# Substitutions in a minibinder against Eremothecium AFR070Wp

The target was AFR070Wp from Eremothecium: MTDTRDRAPFPYGIKSFDFHTYIPLADPAPALRFRDAVCSEFQDALRSGAANAYEPHMGSIGPHVEAGLGMFEFDVCDADVFTRMLHFFQLNHGPLSVLIHPRTERGELWDHTEGALWLGAQVALDLGALADEAHL

The starting minibinder was: MRSSLRIDPDDLEISIADVTEDPKGRVWAEVRIKALVTNDDDPEDVYTFAQLKYFEVPDDFDDEDREELLDQLRAQKEEIAEDLLDHVRRL

Folding the sequences together gives this model.
């Protein structure tokens, strides 16, 4: 169990940020090398739980439905780590598309649209699935 | 609706993927937690999803310590599955 008292909180009720990087399935190696670089650069954050890593998904998952793309993600739970990771991605994502979205009480549709940041080209999301979650 | 997604705690695969030392001399176990995600509304919507977690371990982390860590995590399978499910529902 990671002790969250040691983390720098996000303001305005934001719980974390997801960094979704899309993997061209026809040539995935550059994206996977970038993932390895992120893991290496942020190893201390991963060990402490200030950031979380997930294995690449080599196809559609959740709202991430663009044909020909897989996805890998990092979730960042510390505001200082977020600043470092944002800048690392800005400098190093190359031709890869990246969705950076908060996790907020506003709901998933808002998080993936109004609250979202993109590096590189935007890719298609299944907004219908997100709208169902935000039934209010 | 993502509320139809399910993770069965008994299907979790928990393993130690690596053991490393940081510059301060602390030893870390990298644990891979792999879940099978199913969908009550669509039986063909099945995939795996895996998280990496890190645990500080003793300097002389041996096979008995490894099995103790894995047993501890398997005893928490319900909580682990719930956390992964919550994450997957909000990708």
């Amino acid at each position: 169990m990671t002790d969250t008292r040691d983390r720098a909180p996000f303001p305005y009720g934001i719980k974390s940020f997801d960094f979704h990087t899309y993997i061209p399935l026809a040539d995935p190696a550059p994206a996977l090398r970038f993932r390895d670089a992120v893991c290496s650069e942020f190893q201390d954050a991963l060990r402490s739980g200030a950031a979380n890593a997930y294995e690449p998904h080599m196809g559609s998952i959740g709202p991430h439905v663009e044909a020909g793309l897989g996805m890998f993600e990092f979730d960042v739970c510390d505001a200082d780590v977020f600043t470092r990771m944002l800048h690392f991605f800005q400098l190093n994502h190359g031709p890869l598309s990246v969705l950076i979205h908060p996790r907020t009480e506003r709901g998933e549709l808002w998080d993936h649209t109004e609250g979202a940041l993109w590096l590189g080209a935007q890719v298609a999301l299944d907004l219908g699935a997100l709208a169902d979650e935000a039934h209010l | 609706m993502r509320s139809s997604l399910r993770i069965d705690p008994d299907d979790l695969e928990i393993s130690i993927a690596d053991v490393t030392e940081d510059p301060k001399g602390r030893v870390w176990a990298e644990v891979r937690i792999k879940a099978l995600v199913t969908n009550d509304d669509d039986p063909e919507d099945v995939y795996t999803f895996a998280q990496l977690k890190y645990f500080e371990v003793p300097d002389d982390f041996d096979d008995e310590d490894r099995e103790e860590l894995l047993d501890q995590l398997r005893a928490q399978k319900e909580e682990i599955a719930e956390d992964l499910l919550d994450h997957v529902r909000r990708l």

All structures and binding effects described here were computed, not measured, so however plausible they look, they remain predictions.

## Candidate 1: D22G/L52S/R90M

With D22G/L52S/R90M, predicted binding was essentially unaffected. Binder L52, in the third strand, made a backbone-to-backbone hydrogen bond with target A53, and serine kept it, as such a bond needs no particular side chain. Binder position 22 only grazed target R47 before and after. In the binder helix, M90 still rested against target E108, but the backbone hydrogen bond to target R103 disappeared, along with the positive charge beside that arginine. Those effects may have offset each other. The parent was retained.

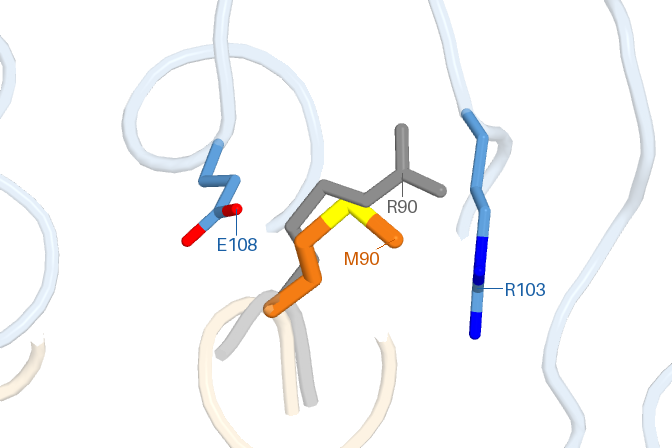
R90M beside target R103 and E108, with the old side chain in gray, the new one in orange and target residues in blue. Throughout, dashed lines are the polar contacts of just the one model drawn; only those that persist from model to model count as bonds in the text.

## Candidate 2: R90H

Introducing R90H kept the predicted affinity about where it was. Like methionine, histidine stayed against target E108 while giving up both the hydrogen bond to target R103 and the like-charge pairing with it. Binder M1 also lost contact with target E133. Arginine did not seem essential here, but the substitution brought no gain and was dropped.

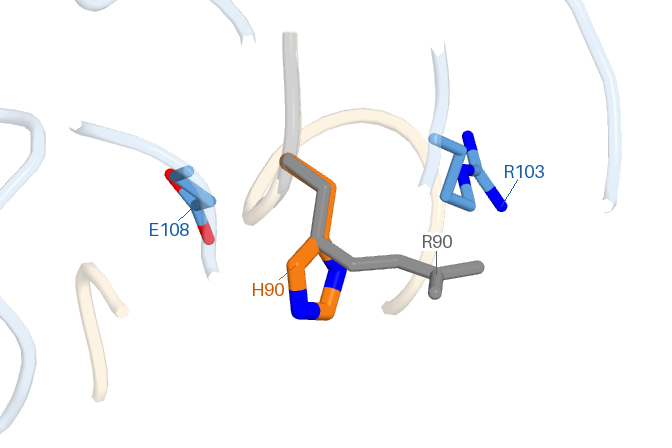
R90H shown with target R103 and E108.

## Candidate 3: T20Q/F49D/Y54R

When T20Q/F49D/Y54R was made, binding was predicted to be far poorer. Binder T20 had hydrogen bonded to target R47, whereas glutamine found no lasting partner. Binder F49 had lain against target Y54 and I61; aspartate left both and instead touched and hydrogen bonded to target H57, which binder Y47 no longer reached. Arginine at binder position 54 preserved the packing with target L46 and R47, though it brought a positive charge toward the latter.

New salt bridges from binder R26 and D86 to target D44 and R103, respectively, did not rescue the design. Replacing an aromatic ring with a charge at a hydrophobic patch was a plausible cause, but no substitution was tested alone. None was kept.

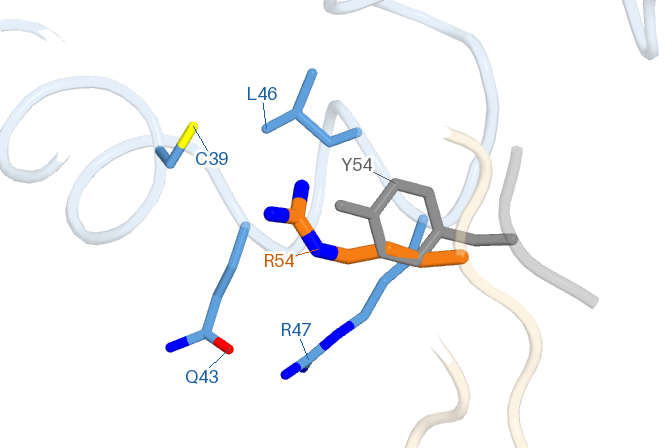
Y54R in the binder, with target C39, Q43, L46 and R47.

## Candidate 4: R32Y/A50L/F55L

Next came R32Y/A50L/F55L, which was modelled as a looser binder than the parent. Binder R32, in the second strand, had packed against target E55 and formed a salt bridge with it, while tyrosine hardly reached it. Binder L50 retained alanine's backbone hydrogen bond and packing with the same glutamate, and binder position 55 had no stable target contact in either form. The lost charge pair, extra bulk at position 50 or an effect on the binder's own fold could each have contributed. The parent stayed.

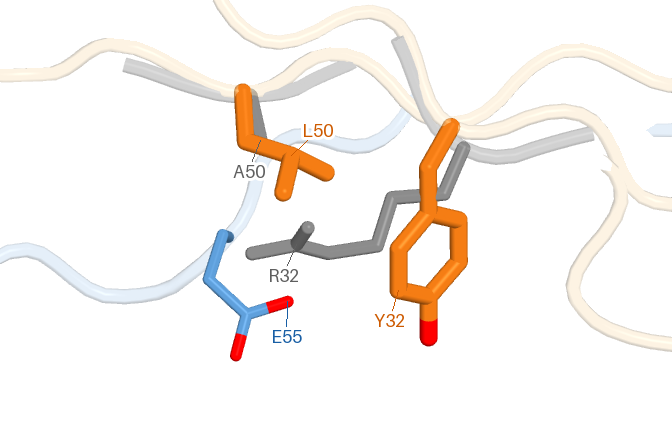
A50L and R32Y around target E55.

## Candidate 5: L91E

With L91E installed, the design was a worse binder in the prediction. The binder's terminal leucine had packed against target I61 while its backbone hydrogen bonded to target H64 and H112. Glutamate lost all of this and sat near target D18. Removing a hydrophobic contact and placing one carboxylate near another probably unseated the end of the chain, and the substitution was discarded.

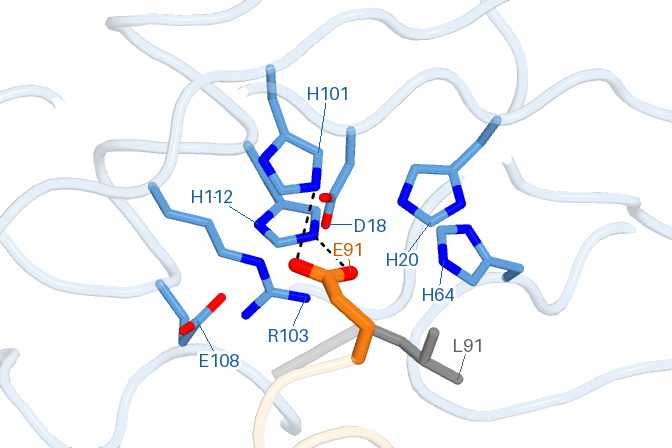
L91E among target D18, H20, H64, H101, R103, E108 and H112.

## Candidate 6: H87E

For H87E, computed binding was about the same. Binder H87, on the helix, had hydrogen bonded to target Y54, E73 and R103 and packed against the first two. Glutamate stayed against target Y54 and formed a salt bridge with target R103, but it also faced the target's acidic D18, E73 and D75. The attraction may have roughly paid for the repulsion and the lost hydrogen bonds. The parent kept its histidine.

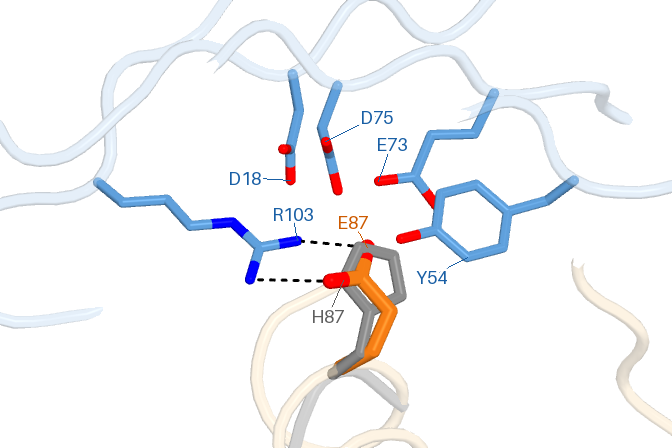
H87E with target D18, Y54, E73, D75 and R103.

## Candidate 7: L91P

Putting L91P into the binder left its expected affinity much the same. Proline exchanged leucine's contact with target I61 for packing against target P63 and E108. Its backbone still hydrogen bonded to target H112, with target H20 and H101 replacing H64 as partners, and binder R2 gained a hydrogen bond to the backbone of target A129. An uncharged side chain could apparently settle here in a different but comparable way. It was not carried forward.

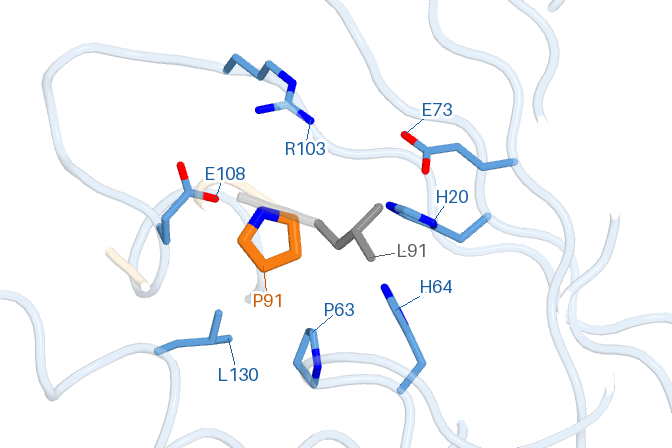
L91P with nearby target residues, including H20, P63, H64 and E108.

## Candidate 8: L91M

Once L91M was made, binding was predicted to be better. Methionine preserved leucine's packing against target I61 and the backbone hydrogen bonds to target H64 and H112, and its backbone also engaged target H20. Binder M1 lost its contact with target E133. A flexible, unbranched hydrophobic side chain may have let the terminus sit more comfortably among the histidines without giving up the isoleucine. This design became the parent.

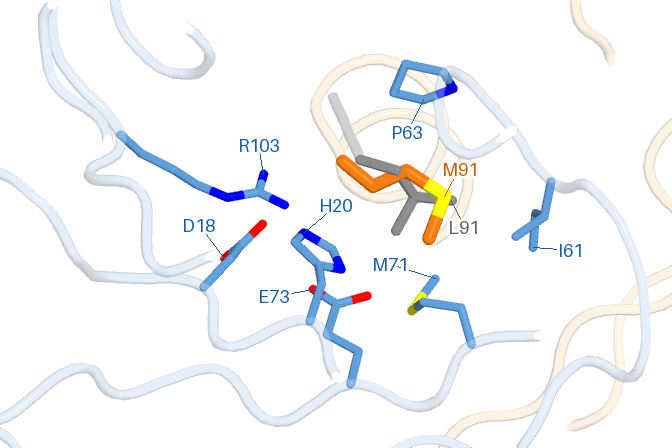
L91M with surrounding target residues, including H20, I61, P63 and M71.

## Candidate 9: R32N

R32N was evaluated on the new parent and was predicted to bind about as tightly. Asparagine replaced the salt bridge and packing against target E55 with a hydrogen bond, while binder H87 picked up contact with target D75. The charge pair therefore looked dispensable, making its loss alone a weak explanation for candidate 4. The parent was unchanged.

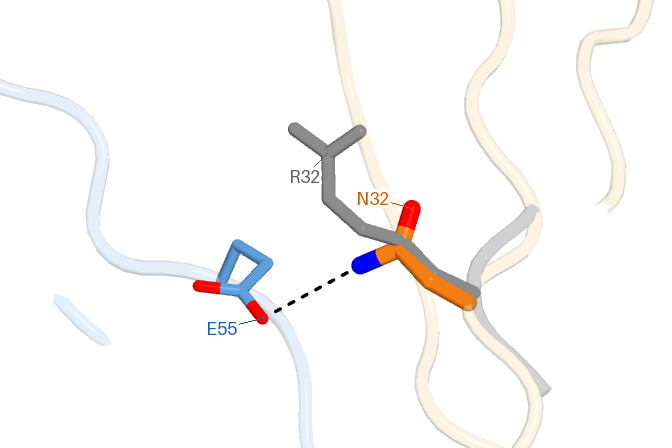
R32N next to target E55.

## Candidate 10: F49L

With F49L in place, the model gave an equivalent binder. Leucine still lay against target Y54 but no longer reached target I61. Elsewhere, binder Q51 gained a hydrogen bond to target Y54, and binder M91 settled against target H64. A smaller hydrophobic residue seemed sufficient at position 49, suggesting that the ring itself was not required. Phenylalanine remained in the parent.

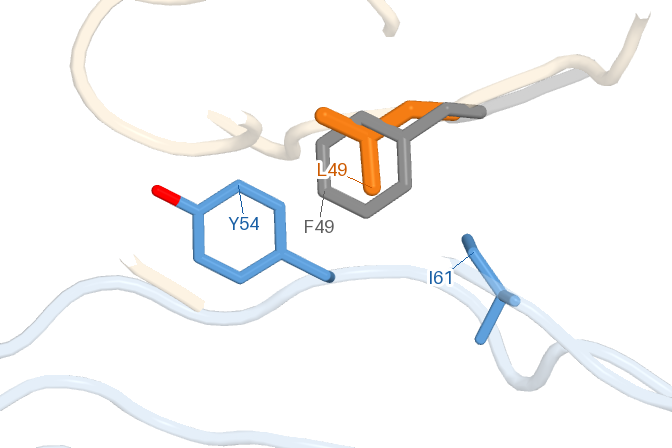
F49L beside target Y54 and I61.

## Candidate 11: E56Q

In the case of E56Q, predicted binding was unaffected. Neither glutamate nor glutamine at this third-strand position held a persistent contact with the target, so removing the charge presumably had little to act on. A new contact between binder R2 and target A129 brought no evident benefit, and the substitution was set aside.

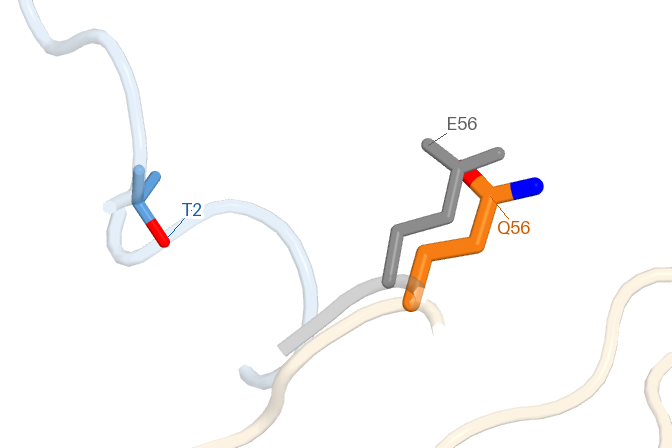
E56Q shown with target T2.

## Candidate 12: D22Y/D86Q/R90K

Introducing D22Y/D86Q/R90K lowered the predicted affinity. In this parent, binder R90 formed a salt bridge with target E108; lysine kept the packing but lost the bridge, as well as the close approach to target R103. Binder position 86 only brushed that arginine either way. Binder D22 had skimmed target R47, whereas tyrosine leaned on target Q43.

Target R47 also lost its hydrogen bond from binder T20 and gained a positive neighbour in binder R26. Since earlier replacements at position 90 had been tolerated, the disturbance around target R47 may have mattered, although the combined change left this unresolved. The set was rejected.

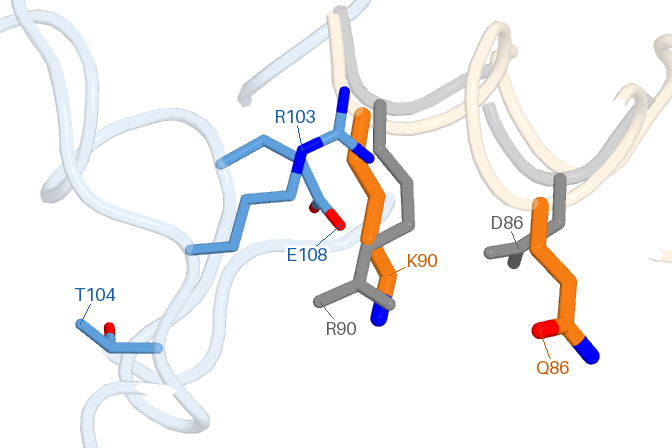
R90K and D86Q with target R103, T104 and E108.

## Candidate 13: R32V

When R32V was made, binding was expected to be comparable. The short, uncharged valine scarcely reached target E55, giving up arginine's salt bridge and packing with no new contact in return. Valine generally suits strands, which may have helped, but the simpler reading was that position 32 contributed little. The parent stood.

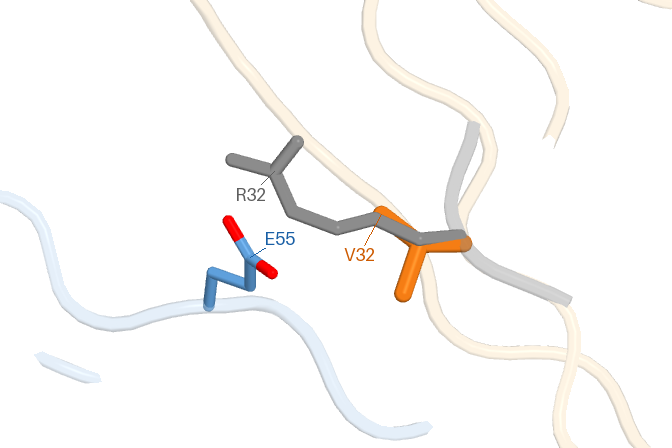
R32V near target E55.

## Candidate 14: R26K/Q51I/Y54H

The next candidate, R26K/Q51I/Y54H, was modelled as binding about as tightly as the parent. Binder position 26 stayed clear of the target. Isoleucine at binder position 51 kept glutamine's contact with target Y54 and extended to target N52, which also gained a hydrogen bond from binder K53.

Histidine at binder position 54 lay against target L46 and R47 as tyrosine had, adding a hydrogen bond to the backbone of that leucine. A smaller ring seemed able to serve here, but the extra contacts yielded no net advantage, and none of the substitutions was adopted.

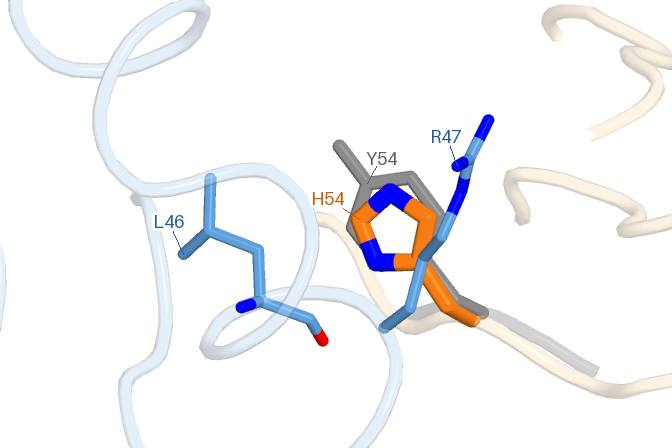
Y54H in the binder, beside target L46 and R47.

## Candidate 15: Y47L

With Y47L installed, the binder was predicted to be equivalent. Tyrosine had spanned target H57 and I61, while leucine touched only the isoleucine. Binder R90 also ceased to sit close to the like charge of target R103. Hydrophobic cover for target I61 may have been all that position 47 needed to supply. The parent kept its tyrosine.

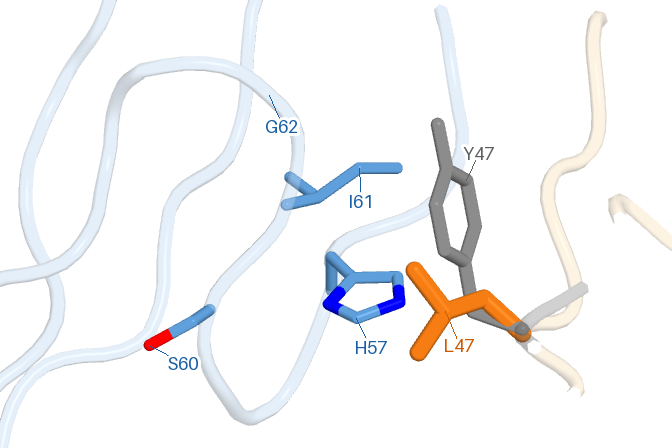
Y47L with target H57, S60, I61 and G62.

## Candidate 16: E21L

As for E21L, computed binding hardly moved. Binder E21, in the first strand, had made only glancing contact with target R47, and leucine made none that lasted. The added hydrophobic surface apparently had nothing on the target to cover, and it was not kept.

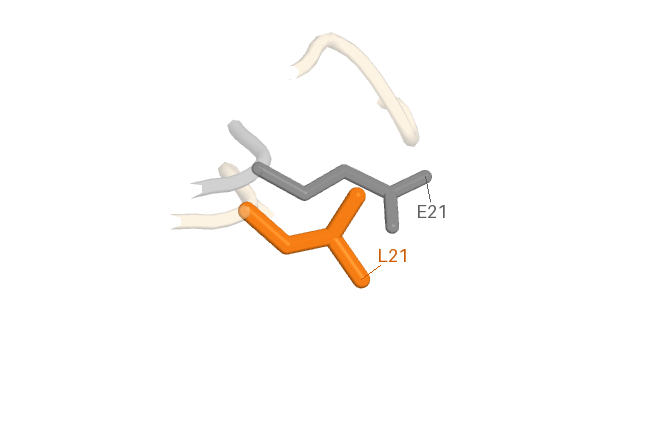
E21L, with no target residue near enough to be drawn.

## Candidate 17: E21K

Introducing E21K preserved the predicted affinity. Lysine also lost the marginal contact with target R47. Had the original glutamate supplied an important attraction to that arginine, reversing its charge should have cost something, so the position looked peripheral. The parent again stayed.

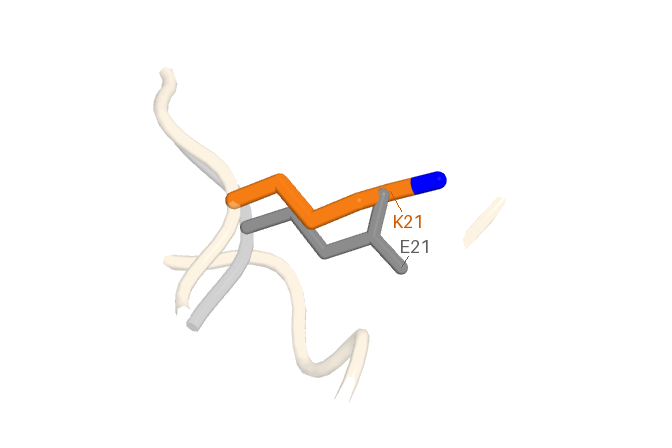
E21K, with no target residue within drawing distance.

## Candidate 18: R32T

After R32T was made, modelled binding remained comparable. Threonine only skimmed target E55, where arginine had packed and formed a salt bridge. Together with asparagine and valine, it suggested that small neutral residues, polar or not, were acceptable here. Arginine was retained.

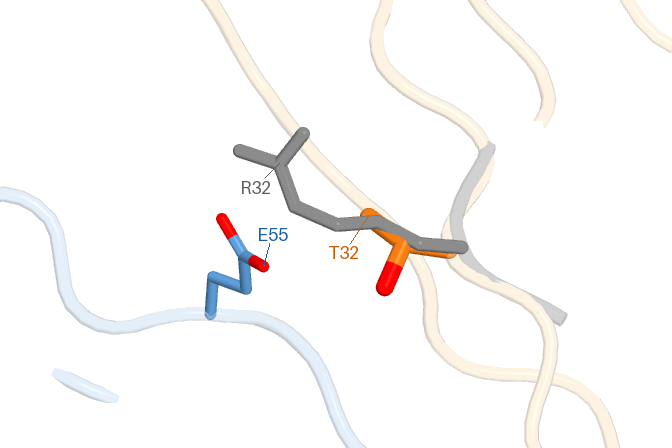
R32T alongside target E55.

## Candidate 19: F49H/L52F/H87N

F49H/L52F/H87N was evaluated next, and it gave a tighter predicted binder than the parent. Binder H49 kept phenylalanine's contact with target Y54 and traded packing against target I61 for a hydrogen bond to target H57. Binder F52 retained leucine's backbone hydrogen bond to target A53 and added packing along target A53, Y54 and E55. Binder N87 stayed against target Y54 and hydrogen bonded to it and to target E73, giving up histidine's packing on that glutamate and its bond to target R103.

Elsewhere, binder D86 formed a salt bridge with target R103, binder M91 gained contact with target H64, and binder R32 stopped packing against target E55. The broad ring at position 52 and a compact, neutral hydrogen bonding group at 87 were both plausible contributors, but neither was isolated. The bond to target H57 and the bridge to target R103 had also appeared in candidate 3, so they did not guarantee a gain. All three substitutions were kept.

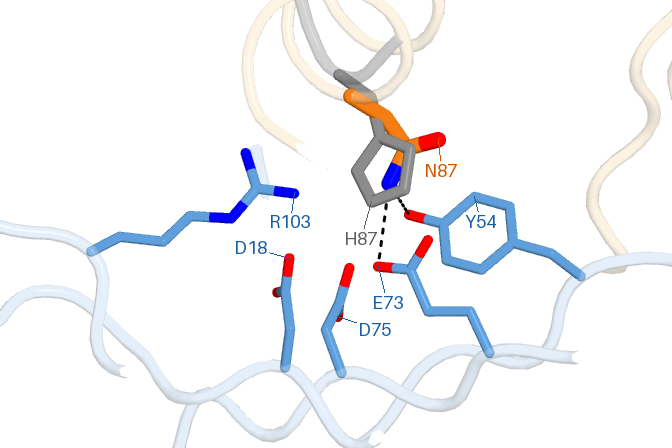
H87N with target D18, Y54, E73, D75 and R103.

## The design carrying F49H/L52F/H87N/L91M

Candidate 19 was the best overall, with a confidently modelled interface and far better predicted binding than the starting design.

Its sequence was: MRSSLRIDPDDLEISIADVTEDPKGRVWAEVRIKALVTNDDDPEDVYTHAQFKYFEVPDDFDDEDREELLDQLRAQKEEIAEDLLDNVRRM

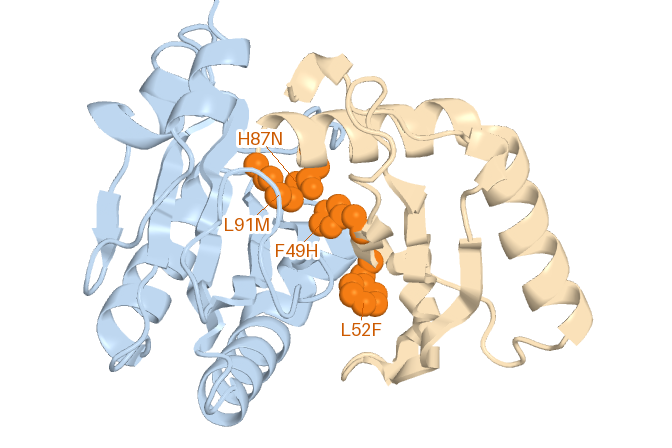
The whole final complex, with the target in pale blue, the binder in pale orange and side chains that differ from the start as orange spheres.

## What the predictions favored against this target

The favored designs paired the binder's third strand with the target, through backbone hydrogen bonds from positions 50 and 52 to target E55 and A53. The best had alanine at 50 and an aromatic ring at 52. Around that pairing, the predictions accepted a ring or leucine at binder 49 against target Y54, tyrosine or leucine at binder 47 against target I61, and tyrosine or histidine at binder 54 against target L46 and R47. Binder T20 and W28 also held that arginine, though W28 was never varied.

At the binder's far end, the predictions favored a hydrophobic residue at 91, preferably methionine, covering target I61 while its backbone engaged the target's histidines. Every residue tried at binder 87 was polar and lay against target Y54, with asparagine in the best design. Binder positions 21 and 56 appeared to matter little, and neither 32 nor 90 required arginine.

The clearest thing to avoid was an acidic side chain at binder 91, near target D18. Charges at binder 49 and 54, added bulk at 50 together with tyrosine at 32, and loss of the hydrogen bond between binder T20 and target R47 also deserved caution, although each accompanied weaker predicted binding only as part of a combined change.